# Substitutions in a nanobody modelled against a DUF6911 protein

The target is a DUF6911 family protein from Achromobacter ruhlandii.

Target sequence: MDERLQEYSKGLPGVLVARLDPSPKFGPQKLRLYAEEFNYLLMLGEYSDNGDYAVRTLRTSSADTFKAIFGEPYPAASITTDFLLVCQIFKEFVERHDVSKEMMLE

Starting nanobody, numbered sequentially along the chain: QVQLQESGGGLVQAGGSLRLSCKASGILSRFLSITWYRQAPGKERELVALIHIFGGIYTVDSVKGRFTISRDNVQNTVYLEMNNLKPEDTAVYYCNARDARSLEDYWGQGTQVTVSS

In silico complex, binder last:
Amino acid sequence: MDERLQEYSKGLPGVLVARLDPSPKFGPQKLRLYAEEFNYLLMLGEYSDNGDYAVRTLRTSSADTFKAIFGEPYPAASITTDFLLVCQIFKEFVERHDVSKEMMLE
Amino acid sequence: QVQLQESGGGLVQAGGSLRLSCKASGILSRFLSITWYRQAPGKERELVALIHIFGGIYTVDSVKGRFTISRDNVQNTVYLEMNNLKPEDTAVYYCNARDARSLEDYWGQGTQVTVSS
Repeated sequence: MDERLQEYSKGLPGVLVARLDPSPKFGPQKLRLYAEEFNYLLMLGEYSDNGDYAVRTLRTSSADTFKAIFGEPYPAASITTDFLLVCQIFKEFVERHDVSKEMMLE
Repeated sequence: QVQLQESGGGLVQAGGSLRLSCKASGILSRFLSITWYRQAPGKERELVALIHIFGGIYTVDSVKGRFTISRDNVQNTVYLEMNNLKPEDTAVYYCNARDARSLEDYWGQGTQVTVSS
């Protein structure tokens, strides 16, 4: 477990990026976390078969509201306060090189 | 390497309307967000409205109900429809696109909007 990830469980702000090395030609490539005041935004970047880049994120609700992360508005539906879910997603990414579509949607 | 070109600015009387366009040199779906900013003389640049790849439209309170952001994926163009314009809306309006992969920002050169009383 990254020491910075444990700091974010305490509300400390920051960015964490995990990436596959070497980078694959297609499929998941990196997982990015923005953490601020117990708000967690996860973005899973991946290459499609045709080379296009896509981002998957959480879908925690159907709300159409926005919340600021580092002063920029993001859809609140993509933000979680569940730190254990964040850890599970990072663990899945590191171990399986992917995250289930049930957890993160395009 | 991404090019953005704003158009549609001009001089309009208070209460009038304008529609700004931001044409991208590539497919809009490559961007995490596409945002309109504005900057009045002597002031800092401020966010006006954005479309996010995760869904949804965000509009700042000062223009909510008056400005509408939209996009046309066939023409790779994002619009800002501005209604009931006020002199305080006078500014250079900039289009910004943030690449979903690199998170780099691309900026247009801006278009002047001037609202006379």

All structures and changes in binding described here were computed, not measured.

## 1. G55L + L103Q

This mutant heavily underperformed the template, initially the starting nanobody, in silico. Gly55 in CDR2 had grazed target Phe66 and Pro75, while Leu103 in CDR3 had rested against target Arg32. No reliable binding mode emerged, so the added bulk and the added polarity could not be judged separately.

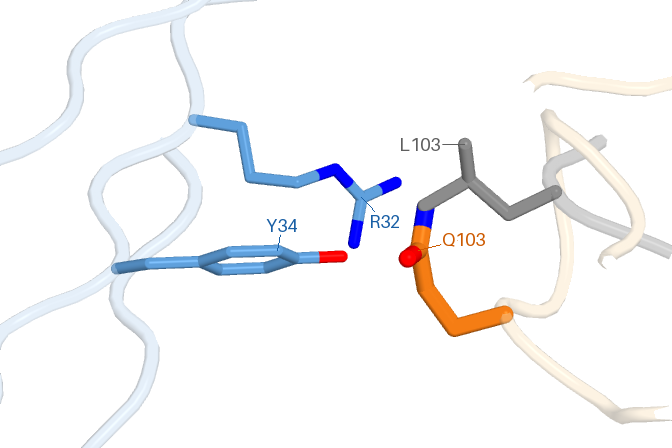
L103Q near target Arg32 and Tyr34, with the old side chain gray, the new one orange and target residues blue. Here and below, any dashes link polar atoms that lie close in one sampled model; the text counts only contacts that most of the models share.

## 2. Y58Q + L103V

In silico, this pair underperformed the template by far. Tyr58 in CDR2 had lain against target Phe66 and Pro73, a nonpolar surface suited to a ring. Glutamine removed that ring and valine shortened the side chain at 103. The mutant could not be placed with confidence.

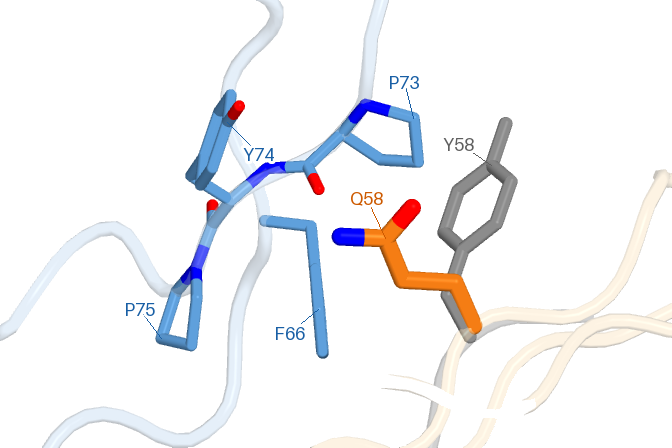
Y58Q laid onto the template's pose, near target Phe66 and Pro73.

## 3. F54W + R98E + R101K

The triple mutant badly underperformed in silico. Phe54 in CDR2 had covered target Met43, Val55, Thr57 and Pro75. In CDR3, Arg101 had touched target Lys30, Tyr47 and Tyr53, and Arg98 had formed a salt bridge with target Glu72. Reversing that charge may have caused repulsion, though no dependable pose was found.

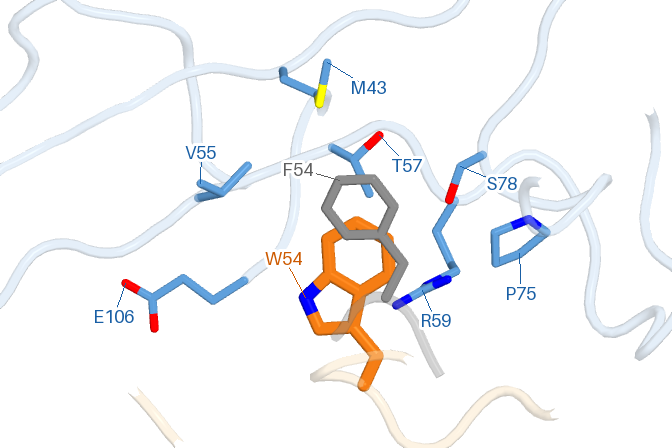
F54W laid onto the template's pose, near target Met43, Val55, Thr57 and Pro75.

## 4. L32A

L32A outperformed the template in silico and replaced it. This CDR1 position traded contact with target Met43 for Tyr34 as the nanobody shifted. Binder Ser29 reached target Tyr53, while Ser33 gained a hydrogen bond to target Glu72 and Leu50 settled against it. The binder lost backbone hydrogen bonds to target Arg59 and Lys30, and its His52 left target Pro75. The benefit probably came from the overall repositioning.

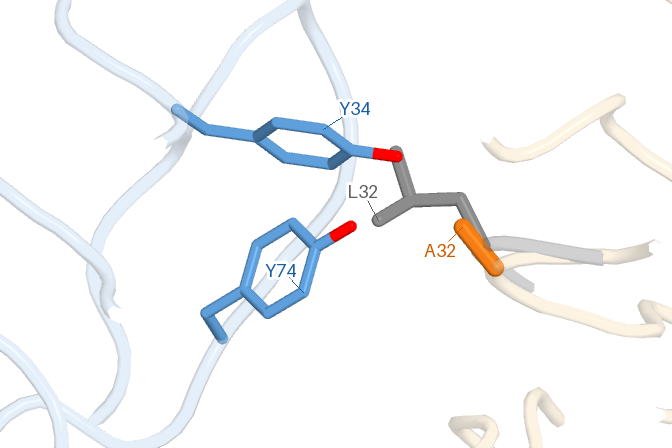
L32A near target Tyr34 and Tyr74, with the old binder laid onto the new pose.

## 5. F54H

On its own, F54H underperformed the new template in silico by a wide margin. Phenylalanine had spanned target Met43, Val55, Thr57, Tyr74 and Pro75, whereas histidine kept only Val55. A smaller, more polar ring apparently suited this largely hydrophobic patch poorly.

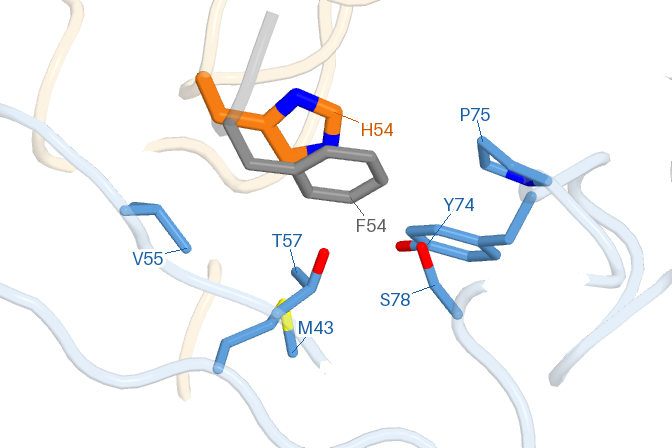
F54H among target Met43, Val55, Thr57, Tyr74 and Pro75.

## 6. I57Y + R101V + L103R

These substitutions severely underperformed in silico. Binder Ile57 and Arg101 had made only glancing contacts, but Leu103 had been nestled against target Val15, Tyr34 and Phe70. A charge there was plausibly costly, although the mutant yielded no trustworthy structure of the complex.

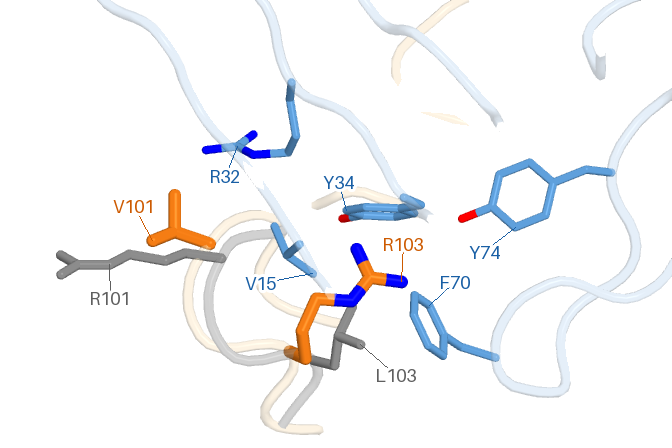
L103R and R101V laid onto the template's pose, near target Val15, Arg32, Tyr34 and Phe70.

## 7. L50Y + R101L

The mutant underperformed greatly in silico. Leu50 in CDR2 had sat against target Glu72 and Pro73, and Arg101 had merely brushed target Val15 and Arg32. Tyrosine may have crowded the first site, but the placement was too uncertain to tell.

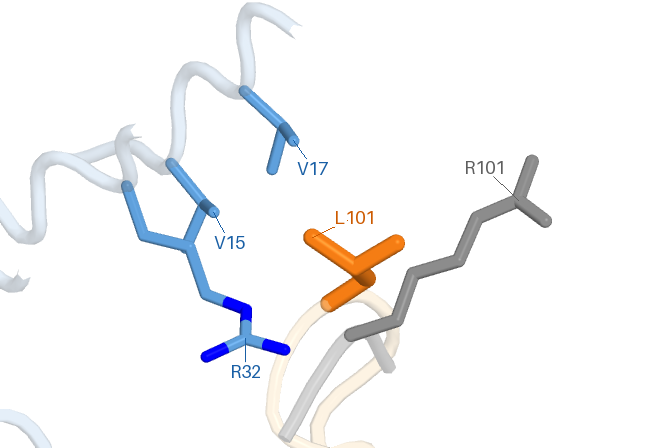
R101L near target Val15, Val17 and Arg32.

## 8. S33A + I57T + R101E

This combination underperformed the template in silico. Binder Glu101 formed salt bridges with target Arg19 and Lys30 and touched Val17, while Ala100 gained contact with target Arg32. However, Ala33 could not hydrogen-bond to target Glu72, and Phe54 lost target Met43. Thr57, like isoleucine, only skimmed target Phe66. The losses seem to have outweighed the new charge pairing.

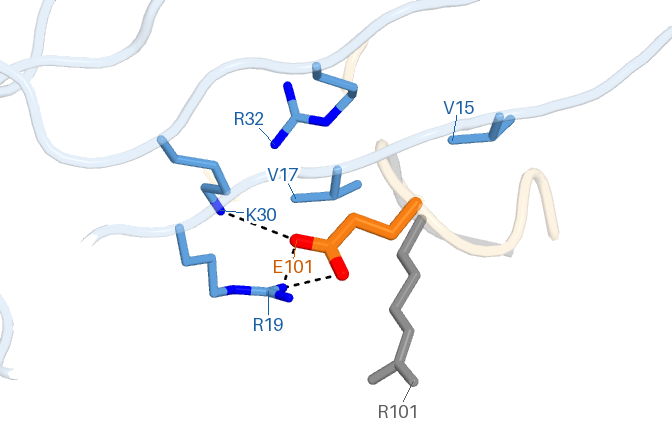
R101E near target Val17, Arg19 and Lys30.

## 9. I53W

In silico, I53W underperformed sharply. Tryptophan at this CDR2 position kept isoleucine's contacts with target Tyr53 and Val55 and added Met43. Yet binder Ser29 lost target Tyr53 and Phe54 lost target Thr57, suggesting that the large ring displaced its neighbours.

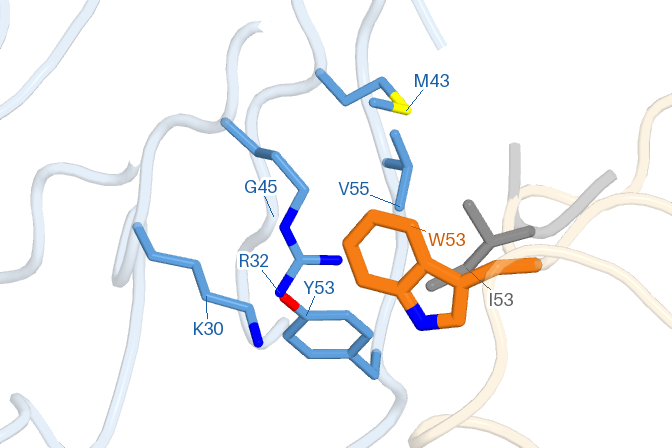
I53W near target Met43, Tyr53 and Val55.

## 10. H52M + A100Q

Together these underperformed the template substantially in silico. His52 had hydrogen-bonded to the backbone of target Pro73 and leaned on Tyr74, while Ala100 in CDR3 had made a backbone hydrogen bond with target Tyr34. Methionine cannot replace histidine's polar interaction, a possible cause, but no convincing pose was available to check.

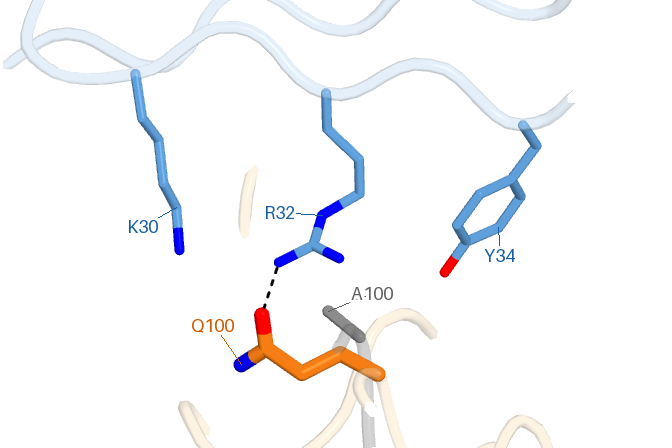
A100Q near target Lys30, Arg32 and Tyr34.

## 11. S29T + F54I + Y58N

This mutant underperformed markedly in silico. It altered Ser29, which had touched target Tyr53, and removed the rings at 54 and 58 that had covered the target's Met43 and Phe66 patches. Lost nonpolar contact was a plausible cause, though the binding mode remained unresolved.

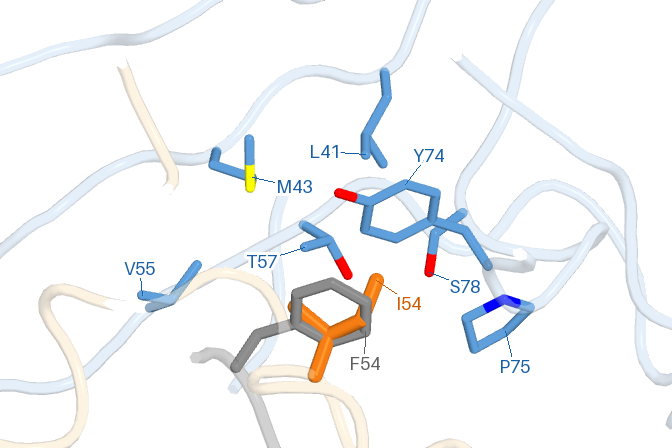
F54I near target Met43, Val55, Tyr74 and Pro75.

## 12. G56S + A100Q + R101D

The three substitutions outperformed the template in silico and were carried forward. Ser56 in CDR2 touched target Pro75, where glycine had made no steady contact. Gln100 kept the backbone hydrogen bond with target Tyr34 while lying against target Arg32 and hydrogen-bonding to it. Asp101 formed a salt bridge with that same arginine, replacing a like charge.

No single substitution could take the credit. Gln100's presence here did suggest that H52M had been the liability in mutant 10.

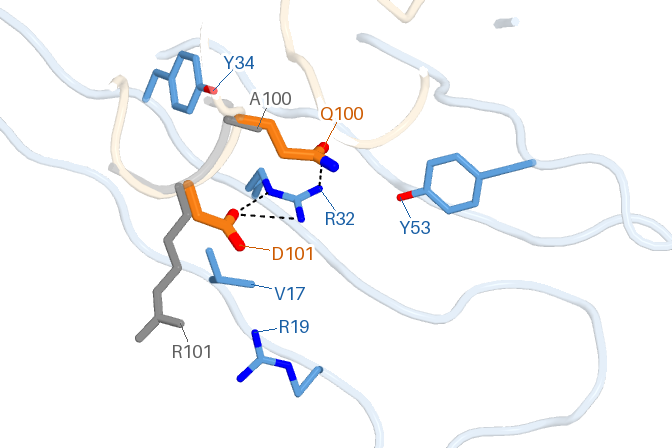
A100Q and R101D near target Arg32 and Tyr34.

## 13. Y58S + R98H

Against the updated template, this pair underperformed drastically in silico. Arg98 had hydrogen-bonded to the backbone of target Phe70 and lain along Glu72, forming a salt bridge. Histidine is shorter and mostly neutral, and serine lacks the surface Tyr58 had offered target Phe66 and Pro73. Either loss might explain why no credible pose appeared.

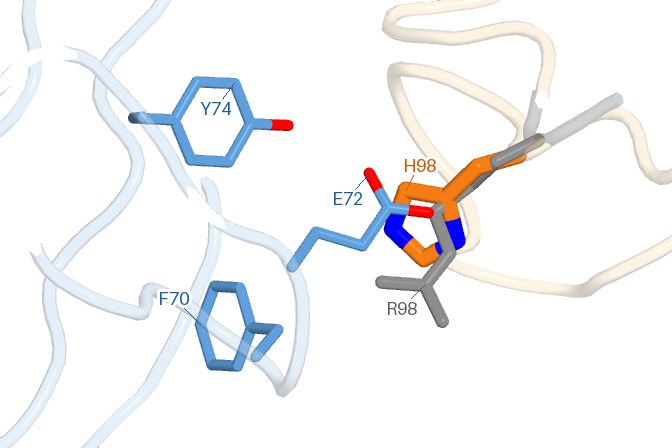
R98H near target Phe70, Glu72 and Tyr74.

## 14. S33H + Y58M

The double mutant underperformed in silico. Met58 preserved contact with target Phe66 and Pro73, but His33 touched target Glu72 without serine's hydrogen bond. Binder Leu47 and Leu50 lost target Pro73 and Glu72, respectively, although His52 gained target Pro75. As in mutant 8, losing the Ser33 bond accompanied weaker predicted binding.

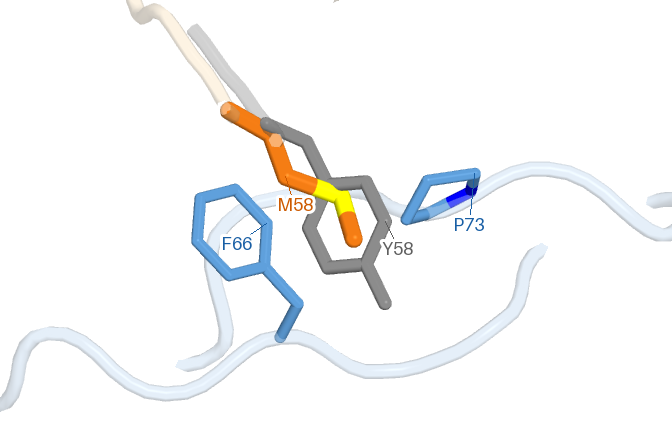
Y58M against target Phe66 and Pro73.

## 15. I53F + L103K

These substitutions underperformed the template by a large margin in silico. Phe53 retained contact with target Tyr53 and Val55. Lys103 stayed against target Tyr34 and Phe70 and hydrogen-bonded to the tyrosine, but lost Val15. Framework Leu47 also left target Pro73. These modest changes did not fully explain the drop, though partly burying a charge may have contributed.

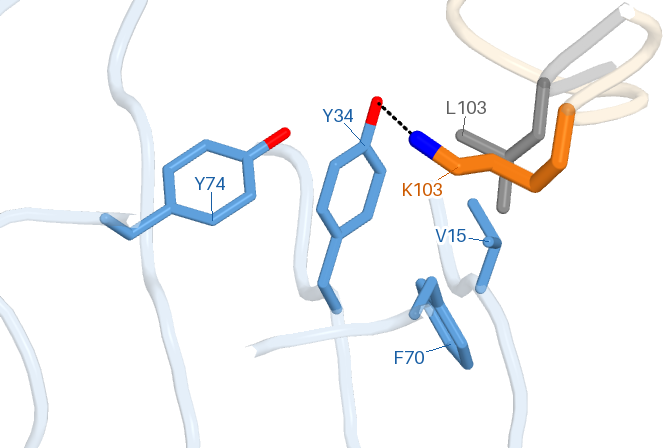
L103K near target Val15, Tyr34 and Phe70.

## 16. A32L + F54M

This mutant outperformed the template in silico and took its place. The restored Leu32 kept alanine's contact with target Tyr34 and also reached Met43 and Tyr74. Met54 held target Met43, Val55 and Thr57 while giving up Tyr74 and Pro75. Binder Ile53 gained target Met43, and Leu50 lost target Pro73. Flexible methionine may have left room for leucine in the shifted pose, but neither substitution was tested alone on this template.

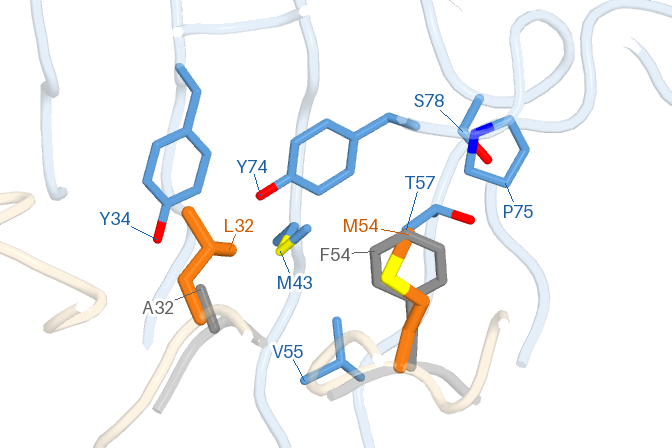
F54M and A32L near target Tyr34, Met43, Val55, Thr57 and Tyr74.

## What the predictions favor

Mutant 16 was the best design overall. Carrying F54M + G56S + A100Q + R101D relative to the starting nanobody, it far outperformed that sequence in silico, with a confidently modelled interface.

Final sequence: QVQLQESGGGLVQAGGSLRLSCKASGILSRFLSITWYRQAPGKERELVALIHIMGSIYTVDSVKGRFTISRDNVQNTVYLEMNNLKPEDTAVYYCNARDQDSLEDYWGQGTQVTVSS

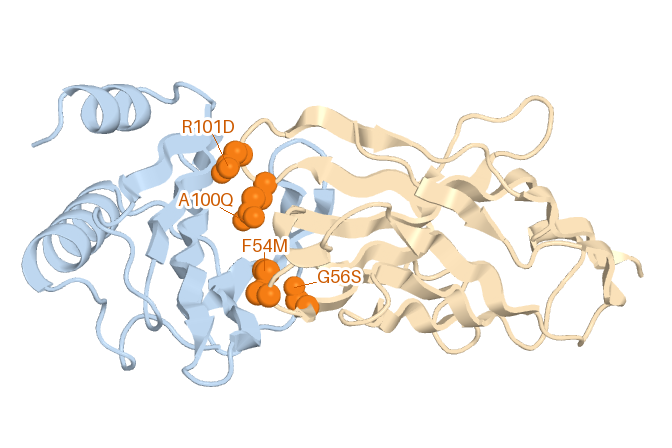
The final complex, with the target pale blue, the binder pale orange and side chains that differ from the start as orange spheres.

The predictions favored nonpolar side chains against the target's strands: binder Leu32, Ile53 and Met54 around target Met43, Tyr58 on target Phe66 and Pro73, and Leu103 against target Val15, Tyr34 and Phe70.

Polar groups were favored where they had specific partners. Binder Ser33 and Arg98 engaged target Glu72, His52 bonded to the backbone of target Pro73, and Gln100 and Asp101 met target Arg32.

The clearest things to avoid were tryptophan at binder position 53 and histidine at 54, each tested alone. Evidence from combined substitutions also argued against a positive charge at 103, small polar residues at 58, and giving up the polar interactions of Ser33, His52 or Arg98.